# Design review: a minibinder against a Roseateles DUF7673 protein

The target was a DUF7673 family protein from Roseateles sp.

Target sequence: MSKKPSAACVLQPHEPMLVQQAEWACRAKDATALAGPAYERLLSLVETGRDSGQLGGVAAFVAATVGLHHFDIYDLRALDVEHSDDVLVCLDAIRWGKCHIADLVPDGFARAYQAAVDWGYAAAV

Starting binder sequence: MVKIRGVKISFKTYKIVHLLLRKEFGIALYDEDNKDLVQEVIQKLAEIENNGDEETLDKLLEKVQ

A model of the two together, with the target as the first chain:
Amino acid sequence: MSKKPSAACVLQPHEPMLVQQAEWACRAKDATALAGPAYERLLSLVETGRDSGQLGGVAAFVAATVGLHHFDIYDLRALDVEHSDDVLVCLDAIRWGKCHIADLVPDGFARAYQAAVDWGYAAAV
Amino acid sequence: MVKIRGVKISFKTYKIVHLLLRKEFGIALYDEDNKDLVQEVIQKLAEIENNGDEETLDKLLEKVQ
């Protein structure tokens, strides 16, 4: 590393970092925009669905998003593709953390809490 | 209002507790190894809510969101 940084050296490393930060910000925004509809579909599914092994996994995911229960990642292999796709869309938004995923849908926290209660995933708290 | 670990709190306060535990301590609301810490965080935020200190709740939410 030079003892006296040149303007070109300092500017060029920062320019690639700024481009990368902008790219990640764009990815985070796009993922967050997709997650509201995906989370809504998952909530609606467990609010209207009947008891089934597949829906128990979706409900566990919903409970996990609001901190009430764990979600086993291998449950994704038991879900229909359309539902596991929605879980993956939600996970992409969750990792960026622009906002809480339940805030992306109307009354999301209350709905997720109630879904967790209804499916037996709130007993530990 | 929701009851979490025996304490009645709003959904707003519940969200803050959940996020605070995750972000600052790396633990879940349902953590069995750190039950005393979980209980303490819930009770402290419930006190802030009960005092009507919405400014503090909003600042905490910004910190953990």
């Amino acid at each position: 590393m030079s003892k006296k940084p040149s303007a070109a050296c300092v500017l060029q490393p920062h320019e690639p970092m700024l481009v990368q930060q902008a790219e990640w910000a764009c990815r985070a925004k796009d993922a967050t925009a997709l997650a509201g509809p995906a989370y809504e579909r998952l909530l609606s599914l467990v609010e209207t669905g009947r008891d089934s092994g597949q829906l128990g996994g979706v409900a566990a995911f919903v409970a996990a998003t609001v901190g009430l229960h764990h979600f086993d990642i291998y449950d994704l292999r038991a879900l229909d593709v359309e539902h596991s796709d929605d879980v993956l869309v939600c996970l992409d938004a969750i990792r960026w953390g622009k906002c809480h995923i339940a805030d992306l849908v109307p009354d999301g926290f209350a709905r997720a809490y109630q879904a967790a209660v209804d499916w037996g995933y709130a007993a530990a708290v | 209002m929701v009851k979490i670990r025996g304490v009645k709190i709003s959904f707003k306060t519940y969200k803050i507790v959940h996020l605070l535990l995750r972000k600052e301590f790396g633990i879940a609301l349902y953590d069995e190894d750190n039950k005393d810490l979980v209980q303490e965080v819930i009770q402290k935020l419930a006190e802030i809510e009960n005092n009507g200190d919405e400014e503090t709740l909003d600042k905490l939410l910004e910190k953990v969101q």

All structures and binding changes described here were computed by a structure prediction model, and none was measured.

## The first strand and first helix

Step 1 made three swaps in the starting binder: V to L at position 2, Y to I at position 14 and Q to L at position 65. V2, in the first strand, lay against target Y113, and the terminal Q65 hydrogen-bonded to target D103. Y14, in the first helix, touched target L68, F109 and Y113 and hydrogen-bonded to the target backbone at V66.

According to the structural model, the combination greatly decreased binding. The binder shifted, with L2 moving onto target L68, I14 keeping only target Y113 and L65 grazing target D103. New backbone bonds to target A123 and V125 did not compensate. Losing the ring at position 14 was a plausible cause, though no swap was isolated.

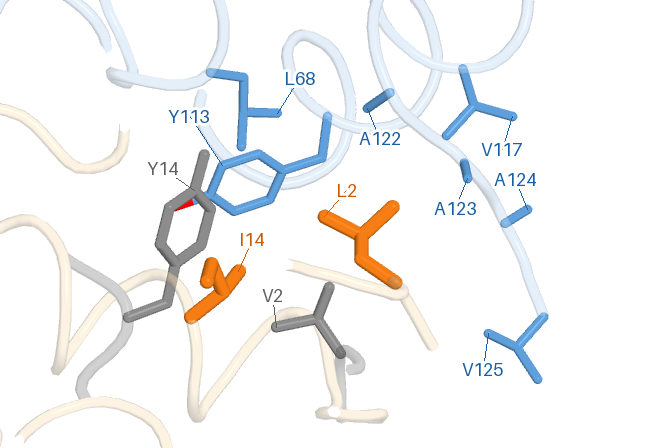
Y to I at position 14 and V to L at position 2 near target L68 and Y113, with old side chains gray, new ones orange and target residues blue. The close-ups each come from a single predicted structure, whose polar contacts are dashed; only those that persist from model to model count as bonds in the text.

Step 2, again from the starting design, swapped K to H at position 15. This helix lysine formed a salt bridge with target D103 and rested on target F109. With histidine, the binder was predicted to bind far less avidly, and the model could not place it reliably. Histidine is shorter and mostly uncharged, so it probably could not sustain the salt bridge.

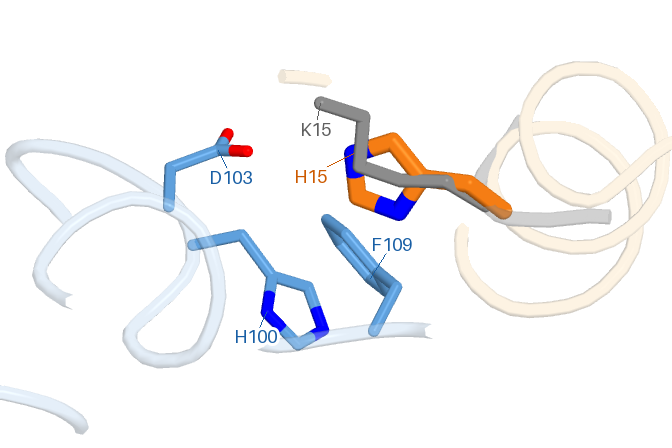
K to H at position 15, beside target H100, D103 and F109.

Step 3 swapped V to A at position 2, where the valine touched target Y113. Under this variant, the predicted interaction was favoured, and it became the best design so far. A2 still touched target Y113, and the backbone of binder K3 gained a hydrogen bond to that residue, while binder L19 left target H100. A smaller side chain may have let the strand settle closer.

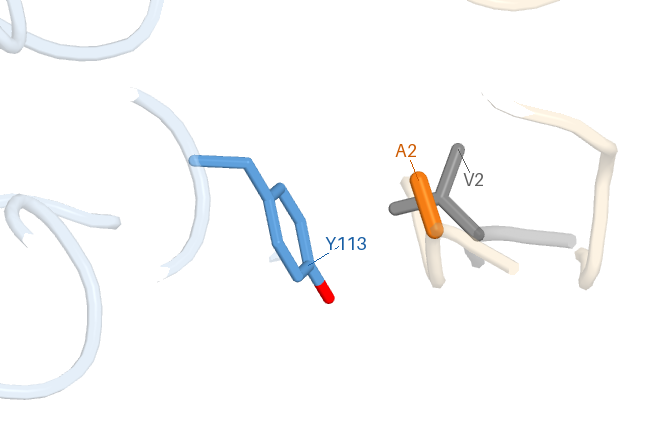
V to A at position 2, beside target Y113.

Step 4, with A2 carried forward, swapped F to E at position 11, a helix residue lying against target F109, A110 and Y113. The variant showed sharply reduced binding in the prediction and had no dependable docked position. Burying a carboxylate against this largely nonpolar patch was probably too costly.

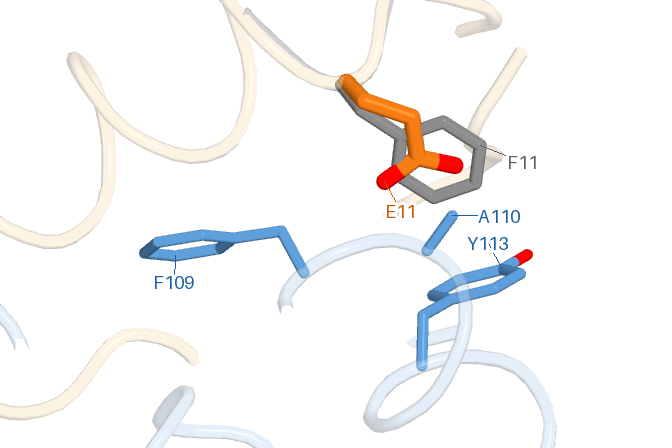
F to E at position 11, overlaid on the earlier pose with target F109, A110 and Y113.

Step 5 swapped K to Q at position 15, replacing the lysine that met target D103 and F109. Should the binder carry this swap, its affinity was expected to fall steeply. No trustworthy complex emerged. Glutamine can form hydrogen bonds but has no charge, which suggested that polarity alone was insufficient here.

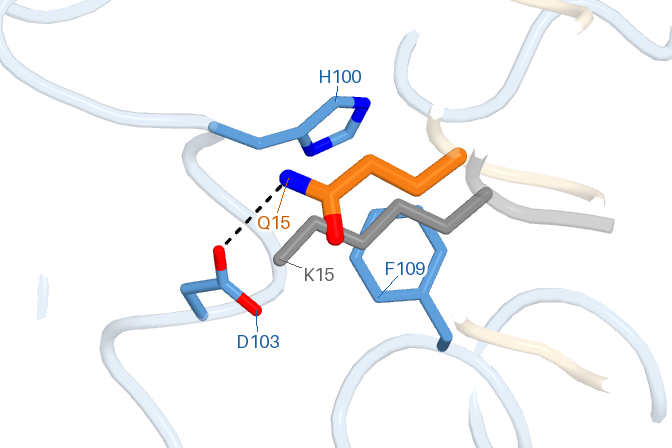
K to Q at position 15, near target H100, D103 and F109.

Step 6 swapped H to A at position 18. In the best design so far, this helix histidine touched target V66 and F109 and hydrogen-bonded to target H100. If the swap were made, the model indicated, binding would probably be severely compromised. The binder's placement became uncertain, perhaps because a methyl group could neither fill the space nor supply the hydrogen bond.

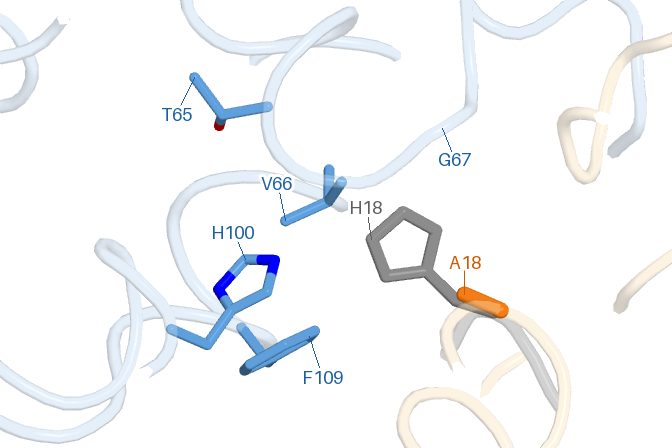
H to A at position 18, overlaid on the earlier pose with target V66, H100 and F109.

## The loop after the first helix

Step 7 swapped L to Y at position 29, where the leucine only brushed target V66, G67, L68 and A124. According to the model, this increased binding, and the variant became the best design so far.

Y29 rested on target G67 and L68 and made a backbone-to-backbone hydrogen bond with G67. Binder A28 also reached target G67 and binder R5 settled on target A124, although binder H18 lost target F109. The larger side chain may have helped seat the two loops together.

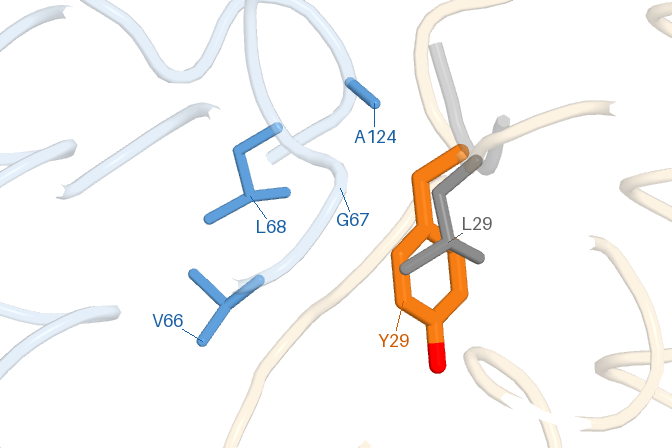
L to Y at position 29, with target V66, G67, L68 and A124.

Step 8, on the design carrying A2 and Y29, swapped A to P at position 28, which touched target G67. With proline, the binder was expected to bind much less avidly. P28 scarcely reached target G67 and binder F11 lost target F109, though binder H18 gained a bond to the backbone of target V66. Proline restricts the backbone and may have suited this particular version of the loop poorly.

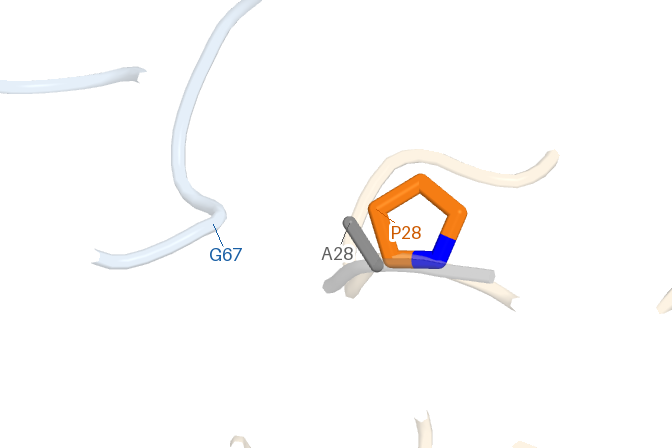
A to P at position 28, beside target G67.

Step 9 swapped D to E at position 33, a loop residue with no consistent target contact. Under this variant, the computed interaction was essentially unaffected, and the swap was not kept. E33 also made no lasting contact, so the extra length probably mattered little.

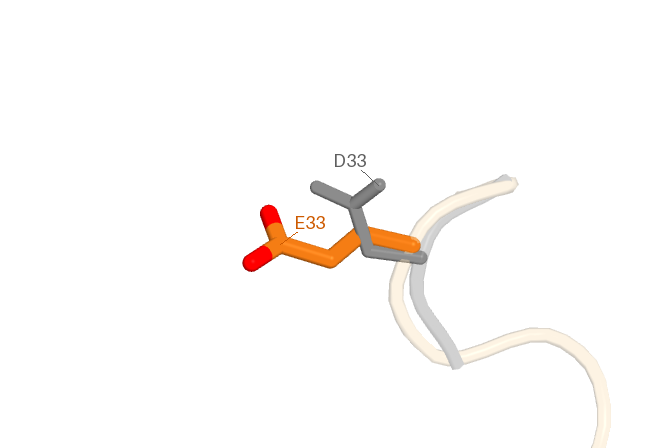
D to E at position 33, with no target residue near enough to draw.

Step 10 swapped Y to W at position 30, whose ring lay along target G67, L68, H69 and H70. The variant showed greatly reduced predicted binding, and the model found no convincing arrangement for it. The bulkier indole may not have fitted against this target loop.

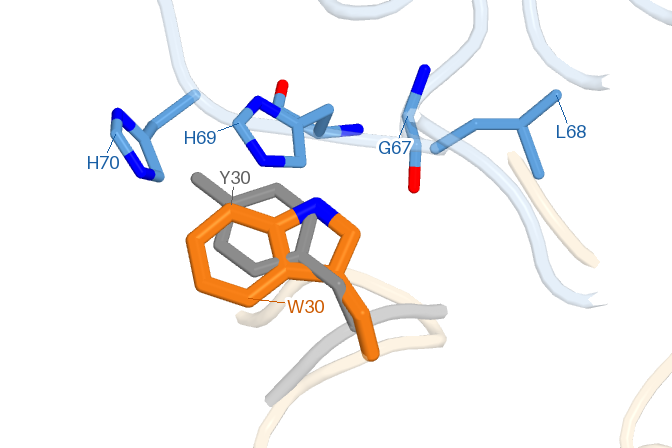
Y to W at position 30, along target G67, L68, H69 and H70.

## Across the strand, helix and loops

Step 11 combined K to E at position 3, R to Q at position 5 and K to E at position 15. The backbone of K3 bonded to target Y113, R5 touched target A124 and shared a backbone bond with it, and K15 met target D103 and F109.

Should the binder carry all three, its affinity was predicted to drop heavily. Its position on the target was unresolved. A glutamate facing target D103 would be expected to repel it, but the other swaps could also have contributed.

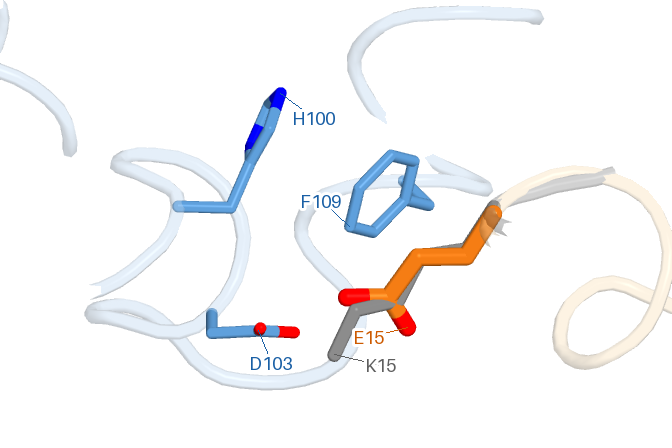
K to E at position 15, overlaid on the earlier pose with target H100, D103 and F109.

Step 12 combined I to L at position 4, Y to W at position 14 and K to F at position 15. I4 touched target A124 and V125. Y14 bonded to the backbone of target V66 and sat among target V66, L68, F109 and Y113, while K15 paired with target D103.

If these swaps were made, modelled binding would be badly compromised. No reliable contacts could be assigned. The missing lysine was one likely cause, and crowding by tryptophan another possibility.

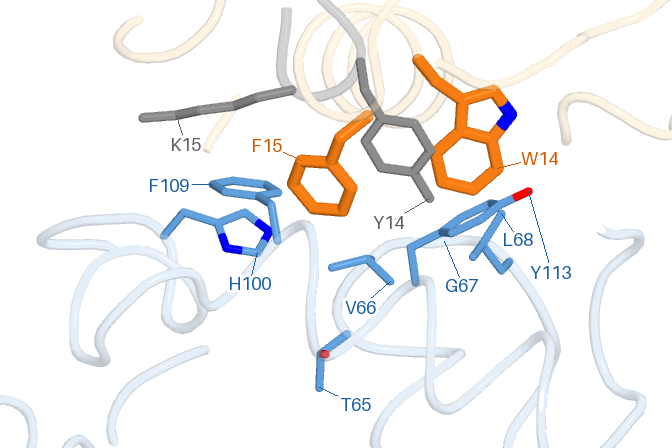
Y to W at position 14 and K to F at position 15, near target V66, L68, H100, F109 and Y113.

Step 13 combined Y to F at position 14, A to P at position 28 and Y to L at position 29. Y14 held the same nonpolar patch and hydrogen bond, A28 touched target G67, and Y29 lay on target G67 and L68. According to the model, the trio increased binding, and all three were carried forward in the best design so far.

F14 kept target V66, L68 and F109 but gave up target Y113 and the bond to the V66 backbone, where binder H18 gained one. L29 retained the backbone bond to target G67, which P28 only skimmed. Binder R5 no longer rested on target A124, nor binder F11 on target F109.

Removing the hydroxyl may have freed the target backbone for H18, but that bond had also appeared in step 8 without a net benefit. Proline alone had hurt, and leucine reversed an earlier gain, so the swaps may have depended on one another. None could take sole credit.

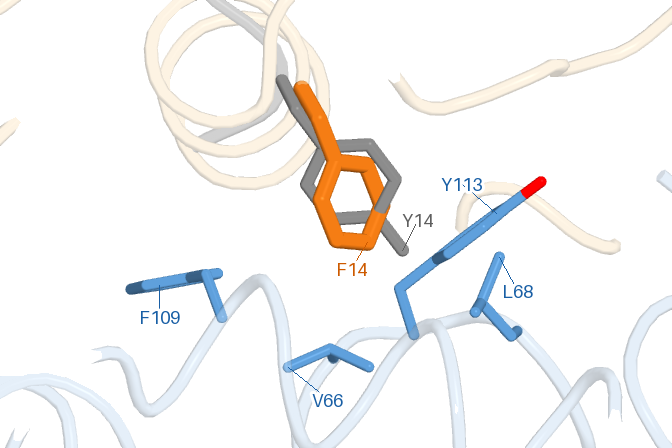
Y to F at position 14, among target V66, L68, F109 and Y113.

Step 14 swapped F to V at position 14, replacing the ring that touched target V66, L68 and F109. With valine, the binder was predicted to hold the target far less avidly. V14 hardly reached target V66, binder H18 lost its hydrogen bonds to target V66 and H100, and binder L29 lost its bond to target G67. New contacts elsewhere, including binder F11 on target F109, did not make up for this. The ring probably both filled the patch and kept its neighbours aligned.

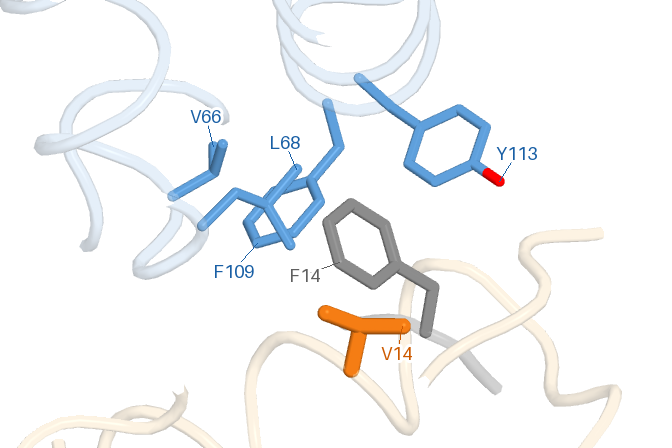
F to V at position 14, among target V66, L68, F109 and Y113.

Step 15 combined R to A at position 5, Y to W at position 30 and E to F at position 32. R5 touched target V125 and E32 grazed target A124. Y30 shared a backbone bond with target G67 and lay along target L68, H69 and H70. The variant showed much weaker computed binding and could not be docked with confidence. Tryptophan at position 30 was the likeliest cause, having done similar damage alone.

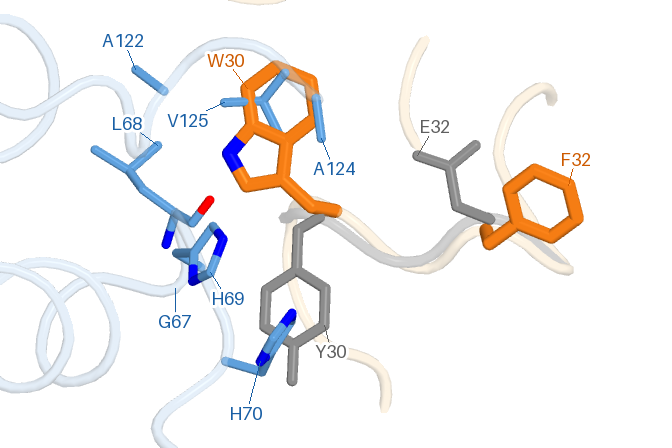
Y to W at position 30 and E to F at position 32, overlaid on the earlier pose with target G67 to H70, A124 and V125.

Step 16 combined M to I at position 1, K to I at position 15 and L to R at position 29. M1 lightly brushed target Y113, K15 met target D103 and F109, and the L29 backbone bonded to target G67. Should the binder carry these swaps, its affinity was expected to fall sharply. The model settled on no credible complex. Loss of the lysine could have sufficed, so little was learned about the other two positions.

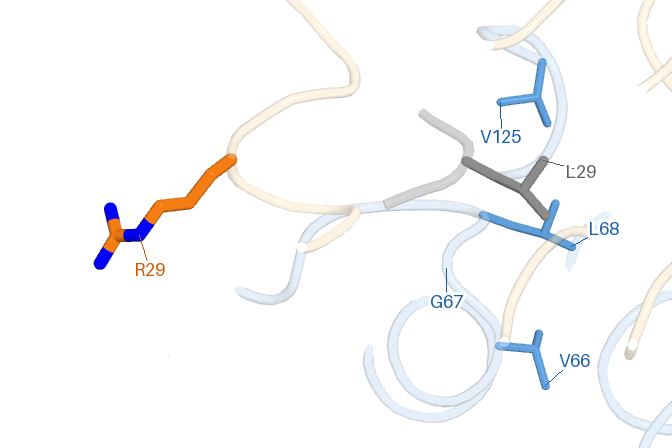
L to R at position 29, overlaid on the earlier pose with target V66, G67, L68 and V125.

Step 17 swapped R to K at position 5, the loop residue resting on target V125. If this swap were made, predicted binding would probably be about the same, and R5 was retained. K5 had no persistent target contact, suggesting that the arginine's contact contributed little.

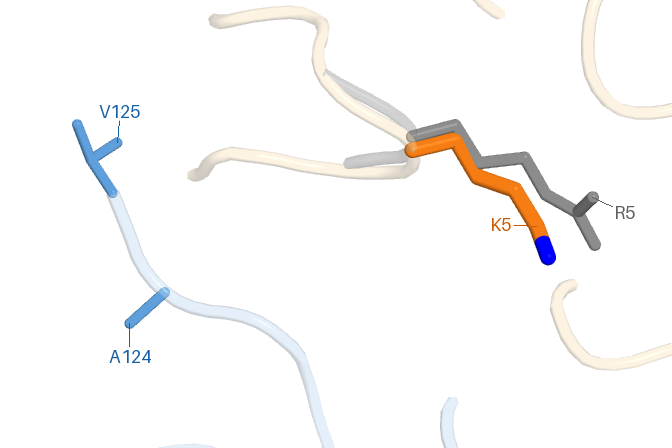
R to K at position 5, near target A124 and V125.

Step 18 swapped K to P at position 15, where the lysine still bridged to target D103 and leaned on target F109. According to the model, this greatly decreased binding and left no well-defined complex. Proline removed the charge and probably disturbed the helix as well.

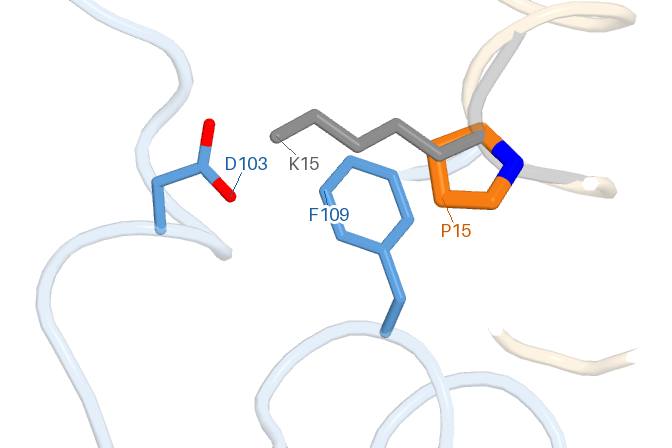
K to P at position 15, overlaid on the earlier pose with target D103 and F109.

## The whole interface

The best design overall came from step 13. It differed from the start by V to A at position 2, Y to F at position 14 and A to P at position 28. Its interface was confidently modelled, and its predicted binding was far better than that of the starting design.

Final binder sequence: MAKIRGVKISFKTFKIVHLLLRKEFGIPLYDEDNKDLVQEVIQKLAEIENNGDEETLDKLLEKVQ

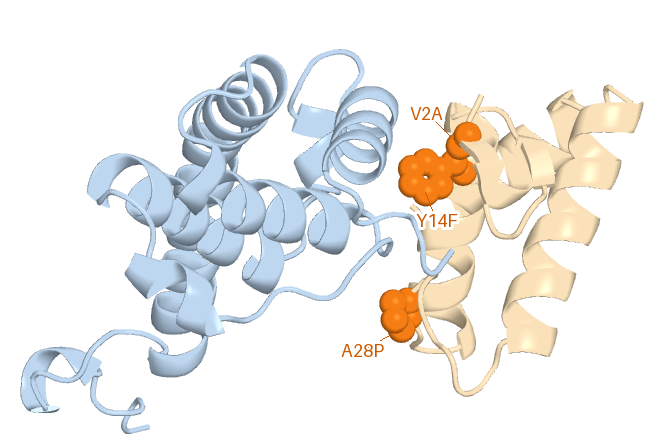
The final complex, with the target pale blue, the binder pale orange and side chains that differ from the start as orange spheres.

The predictions favoured a binder helix with F11 on target A110 and Y113, F14 on target V66, L68 and F109, and H18 hydrogen-bonding to target V66 and H100. They consistently favoured the long, positive K15 opposite target D103, since every variant lacking it fared far worse. Flanking the helix, they favoured a small residue at binder position 2 beside target Y113, backbone bonds from binder positions 29 and 30 to target G67, and binder Y30 along target L68 to H70.

Conservative swaps at binder positions 5 and 33 made little predicted difference, and P28 was accepted only alongside F14 and L29. The predictions argued against an acidic residue at position 11, a smaller aliphatic one at 14, replacing the lysine at 15, alanine at 18 and tryptophan at 30.